# An antibody against a bacterial enzyme IIB, swap by swap

Our target was the IIB component of the ascorbate-specific phosphotransferase system. The site combined exposed loop backbone, a short strand and the end of the chain, with acidic side chains scattered throughout.

The target sequence: MNILCVCGNGIGTSVLLKVNVESVAADLGIDVNVTTSDAGSAKGTANMNDLVLTSAELAPELEGTTTPVEVITNFMDTDEIKSVLEKYAD

We began with this antibody Fv: VH: QVQLVQSGAEVKKPGASVKVSCKASGYDFTSINLHWVRQAPGQGLEWMGRINPRNGAAKYAPRLQDRVTMTRDTSTSTVYMELSSLRSEDTAVYYCARFKPRTGSYWGQGTTVTVSS VL: DVVMTQSPLSLPVTLGQPASISCKSSQSLSRYTPRPLLNWFQQRPGQSPRRLIYWNRVRDSGVPDRFSGSGSGTDFTLKISRVEAEDVGVYYCMQSEQIHRTFGQGTRLEIK

In silico complex, binder last:
């Protein structure tokens, strides 16, 4: 499953979400390939992915993409990330 | 070439159990969830559940969760669906399927289970 | 549970004419994009089902471009631009927004 993480406030925030997504996916037994992008670049690359994860603040900038977009409210909340990943674990 | 090959037809009495197998080939068996979907005669499709073949974790339809168990054997690339306490309304064709987005849609040939008294 | 309601249940169509199948969900399937987790399946007589469309609008591999999906929120449509004899069968929508997947009751497409 190819996942694009979209964060707006620096590289560290995107890396945090990416690392937590990879950790949760491993615990669920789900193979993932996680990449990161800023909001300005994300619309052009989102459609090559299976899922886009972003913040509530940035989600509107991804309107009209073909790939599903999910909001993560707390990037440290592994239970929230788990519930989202299980939805797309087909 | 991806294939899902299911076990043969079964005739059961009410109260018995049935275990249907689905052998996968042509892809990495542990990489994609397998689903079970049934279809009663002349009726629509009913989702029964799914299993992650990597770790054996399963999710079931709430209506069936007390009677259905899904398992896998990675050494034979096979998933199993067992339905217990059979009733006449469990008479159906049972399908295993793989329909993850971007990877195609593949279905077994179906297994007819008949429950008659 | 998300209830999926299809209409019509029976759809006679003249060869070469368009067909349209409606699917309505009991709750919204998308919050942020027009790509709801909605699938369309076809079951030809005597065959296993196959997926035609996922994410509401993406055709599966090998599905002719005469099939298209549309809609948002709770209202979704499968369209066949020109019905061919091979399109006879039953069509099901299915939501995958919930872990518990649910199908519509099916629409039987027939050539009249």

Every structure and outcome here was computed; none was measured. Numbering runs sequentially along each chain, without an antibody scheme. A script chose the swaps, always building on the best design so far.

## Heavy-chain CDR2 and light-chain CDR1

Following heavy-chain N52→R and light-chain I99→Y, predicted affinity decreased relative to the starting design. The asparagine had hydrogen-bonded to the backbone of target L28 and G29. Arginine kept the L28 bond but only rested against G29 and I30, while tyrosine lost isoleucine's contact with target E86. Either loss could have mattered, and neither swap was kept.

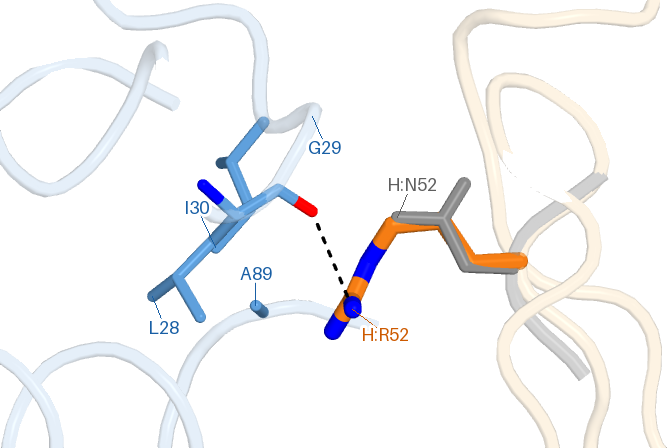
Heavy-chain N52→R near target L28, G29 and I30, with the old side chain gray, the new one orange and the target blue. These views use one predicted model apiece and draw its polar contacts as dashes; some don't hold up in repeat predictions, and the text doesn't count them.

The variant with heavy-chain N55→S and light-chain R35→K was predicted to bind worse and was dropped. Serine merely grazed target L28, where asparagine had bonded to the backbone. Lysine still lay against target T66, but without arginine's backbone bond. Preserving polarity or charge, it seemed, was no substitute for reach and geometry.

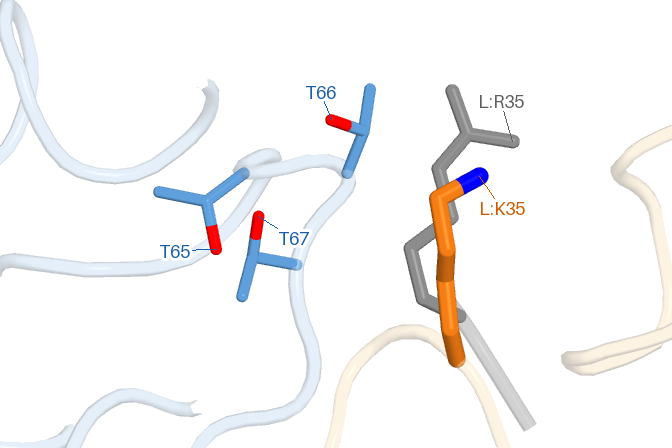
Light-chain R35→K beside target T65, T66 and T67.

The model suggested that heavy-chain D28→T with light-chain T33→N left affinity about where it was, so the starting design stayed. Heavy-chain position 28 had no stable contact either way. The light-chain swap exchanged packing on target V69 for packing on P68, apparently an even trade.

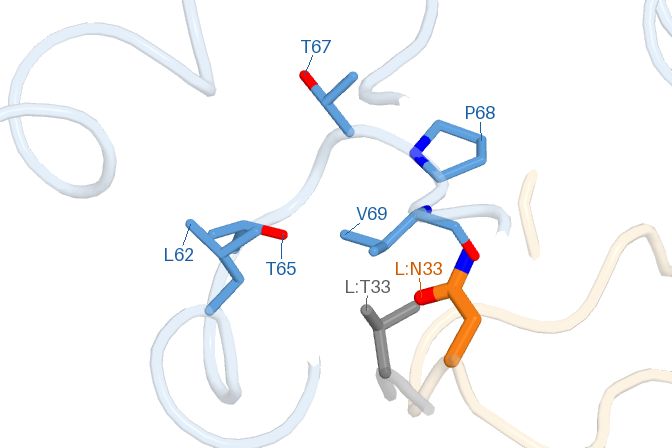
Light-chain T33→N near target T67, P68 and V69.

Light-chain R31→V with Y32→A: a better predicted binder, and our new best design so far. Tyrosine had leaned on target A59 and V71; alanine sat against E70 and V71. Valine brushed target E70 and K87, where arginine had found no lasting partner. Light-chain R35 also shifted its packing from target T66 to P68, and light-chain E97 settled against target K87. Perhaps smaller side chains let the loop sit closer to the strand.

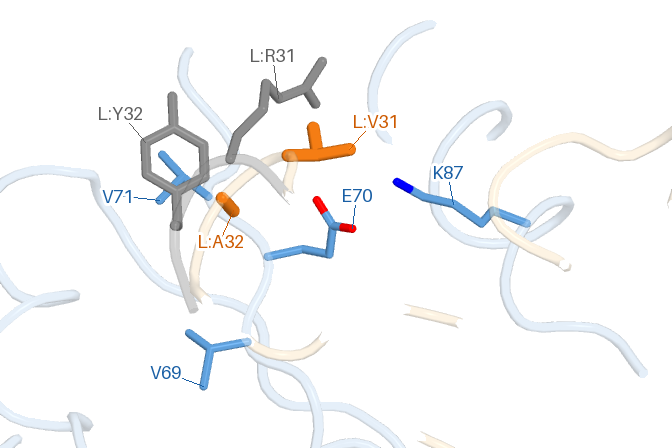
Light-chain R31→V and Y32→A near target V69, E70, V71 and K87, with the old binder overlaid on the new pose.

With heavy-chain K100→R and light-chain R35→V, computed affinity increased again, and both were carried forward. The new heavy-chain arginine touched target D90, as lysine had. Valine gave up a backbone hydrogen bond, by then to target T65, but lay against T66 as well as P68, while light-chain A32 lost contact with target V71. A compact, branched side chain may have suited this loop, though we could not separate the two swaps.

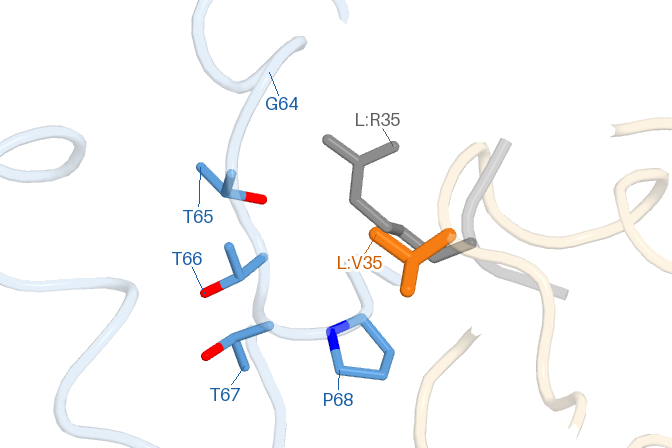
Light-chain R35→V along the target loop from G64 to P68.

## Around the target's aspartates

The variant carrying light-chain A32→G and W55→A bound far worse in the model and was discarded. Tryptophan had spread across target D50, T66, T67 and P68; alanine reached only P68. The salt bridge from heavy-chain K59 to target E86 also disappeared. Position 32 made only faint contact before and after, so the missing ring was the likelier cause, although glycine could have loosened its loop.

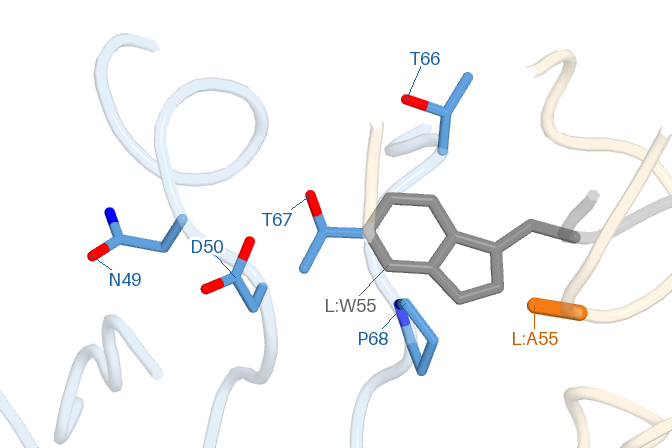
Light-chain W55→A facing target D50, T66, T67 and P68.

The prediction for heavy-chain R54→G with R102→S put affinity far lower than before, and we kept neither. R54 had rested on target G29 and formed a salt bridge with D31; glycine did neither. R102 had bonded to the backbone of target M48, lain along N49 and D50, and bridged to D50; serine offered just a hydrogen bond to D50. Removing both positive charges probably cost a great deal on this acidic surface.

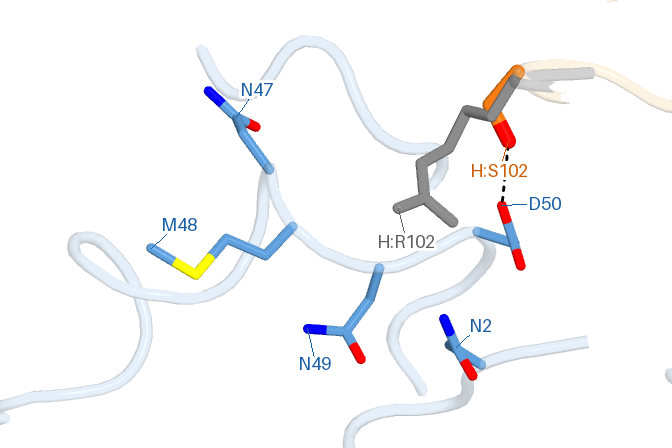
Heavy-chain R102→S near target M48, N49 and D50.

Heavy-chain N52→D with P101→L: a far worse binder by prediction, also rejected. Asparagine had bonded to the backbone of target L28 and G29, and proline had rested on target D90. The complex could not be placed reliably, leaving no new contacts to read. One possible reason was that aspartate's charged side chain cannot donate a hydrogen bond to a backbone carbonyl.

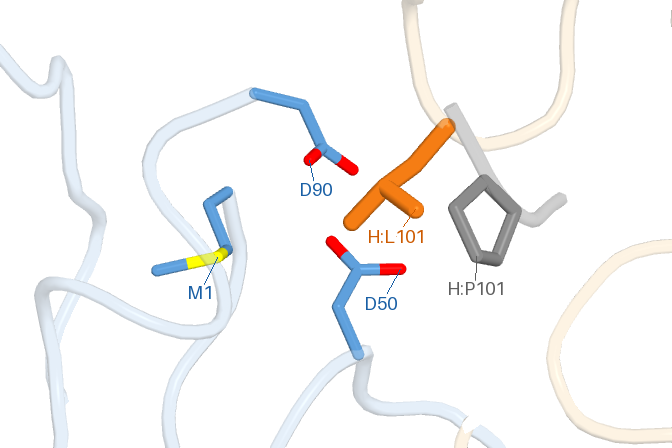
Heavy-chain P101→L with target M1, D50 and D90.

After heavy-chain N52→T and R102→Y, expected affinity fell sharply, so the best design so far stood. Threonine touched target G29 without asparagine's backbone bonds. Tyrosine found hydrogen bonds to target T67 and the backbone of N47 and N49, but surrendered the D50 salt bridge. Those new bonds apparently could not repay what the pair had lost.

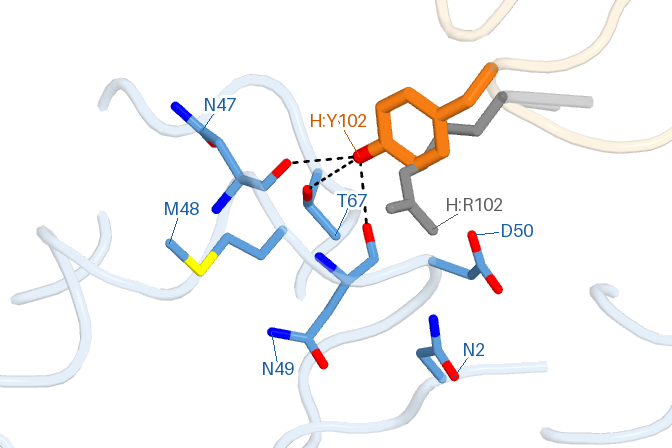
Heavy-chain R102→Y among target N47, N49, D50 and T67.

The heavy-chain R54→G and P101→V variant was modelled as binding worse and was set aside. Glycine again abandoned target G29 and D31. Valine contacted target D50 instead of D90, and neighbouring heavy-chain R102 rearranged its hydrogen bonds. The setback was smaller than when R54→G accompanied R102→S, consistent with some value in retaining that second arginine.

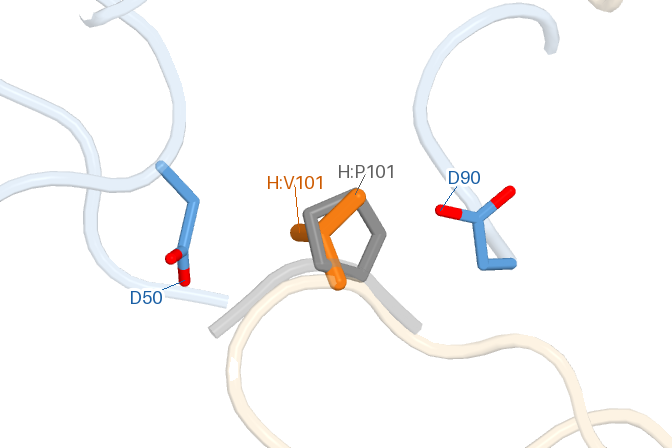
Heavy-chain P101→V near target D50 and D90.

## Heavy-chain CDR1 and the rim

The model indicated that heavy-chain D28→Y with light-chain R57→P lowered affinity, so neither stayed. Tyrosine removed a negative charge that now sat near target D31, but gained no stable contact. Proline lost arginine's bond to the backbone of target T65, and light-chain W55 slipped off target T66. These losses plausibly outweighed any relief from repulsion.

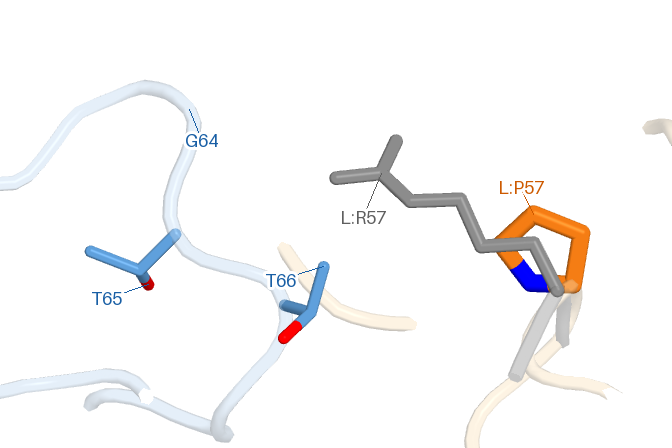
Light-chain R57→P beside target G64, T65 and T66.

Heavy-chain N33→Y with F99→L gave a better predicted binder, which became the best design so far. Asparagine had by then simply rested on target D90. Tyrosine covered both A89 and D90, and its backbone bonded to that of D90. Leucine grazed D90, where phenylalanine had made no regular contact, and heavy-chain H35 gained a hydrogen bond to the same residue. Together, the swaps seemed to enclose the target's C-terminus more snugly.

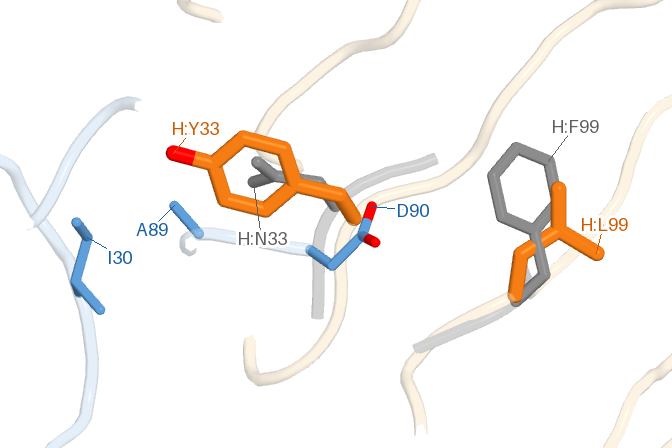
Heavy-chain N33→Y and F99→L near target I30, A89 and D90.

Following heavy-chain I32→Y and S105→A, predicted affinity was roughly maintained, and the pair was not adopted. Position 32 only skimmed target D90 with either side chain, and position 105 had no consistent partner. Heavy-chain S31 gained a hydrogen bond to target D31, without evident benefit.

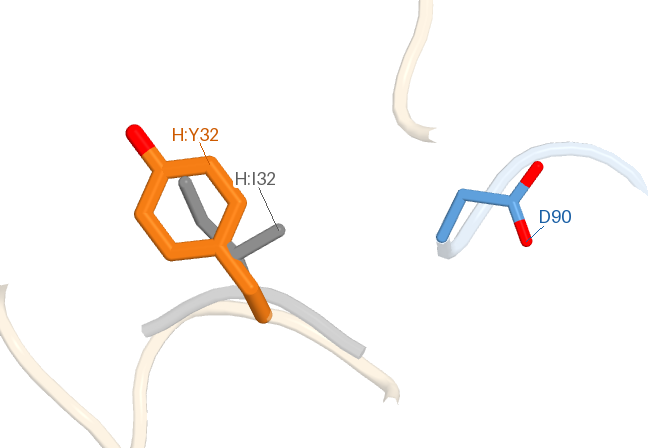
Heavy-chain I32→Y beside target D90.

The variant with heavy-chain R54→K and light-chain N56→M was expected to bind about as well, so our design stayed unchanged. Lysine reproduced both the contact with target G29 and the salt bridge to D31, while position 56 never steadily engaged the target. Either long, positive side chain apparently served here.

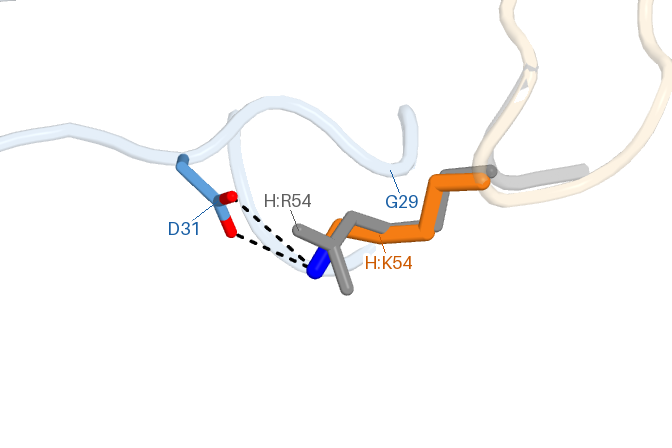
Heavy-chain R54→K facing target G29 and D31.

The model suggested that heavy-chain R102→S with light-chain T33→W left affinity lower than before, and both were dropped. Tryptophan added target P60 to threonine's contacts with E63 and V69. But serine again replaced arginine's salt bridge and packing with a hydrogen bond to target D50, and heavy-chain Y33 lost its backbone bond to target D90. The extra aromatic surface seemingly did not compensate.

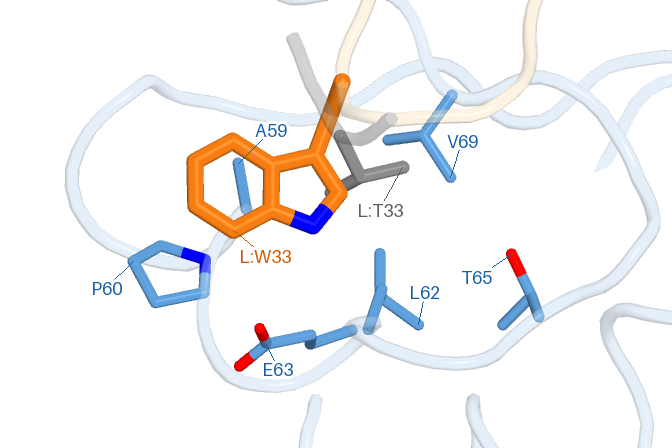
Light-chain T33→W near target P60, E63 and V69.

## The whole interface

The best design overall was this one: VH: QVQLVQSGAEVKKPGASVKVSCKASGYDFTSIYLHWVRQAPGQGLEWMGRINPRNGAAKYAPRLQDRVTMTRDTSTSTVYMELSSLRSEDTAVYYCARLRPRTGSYWGQGTTVTVSS VL: DVVMTQSPLSLPVTLGQPASISCKSSQSLSVATPVPLLNWFQQRPGQSPRRLIYWNRVRDSGVPDRFSGSGSGTDFTLKISRVEAEDVGVYYCMQSEQIHRTFGQGTRLEIK

It carried heavy-chain N33→Y, F99→L and K100→R, with light-chain R31→V, Y32→A and R35→V. It was predicted to bind far better than the start, with a confidently modelled interface.

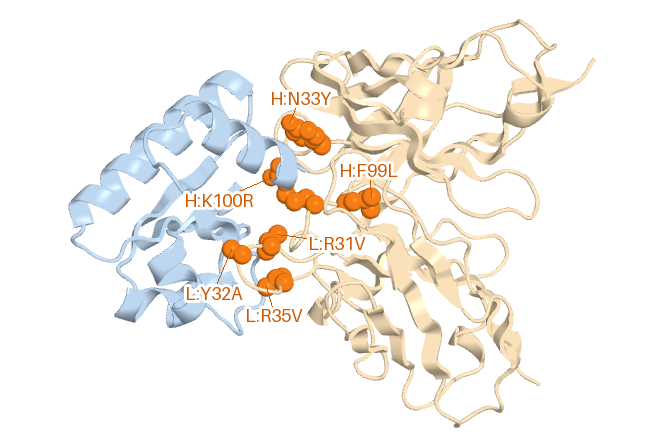
The final complex, with the target pale blue, the binder pale orange and side chains that differ from the start as orange spheres.

So what did this target want? The predictions favored positive side chains facing its aspartates: arginine or lysine at heavy-chain 54 for target D31, and arginine at heavy-chain 102 for target D50. Around target D90, they favored a cradle of heavy-chain Y33, H35 and R100, with a salt bridge from light-chain R101.

Along target T66 to V71, they favored compact nonpolar residues at light-chain 31, 32 and 35, beside the broad ring of light-chain W55. For exposed target backbone, they favored hydrogen-bond donors: heavy-chain N52 and N55, and light-chain R57.

Because swaps came in pairs, these individual preferences remained inferences. Still, the predictions argued against removing that tryptophan, stripping the charge from heavy-chain 54 or 102, or replacing heavy-chain N52, even when new contacts appeared elsewhere.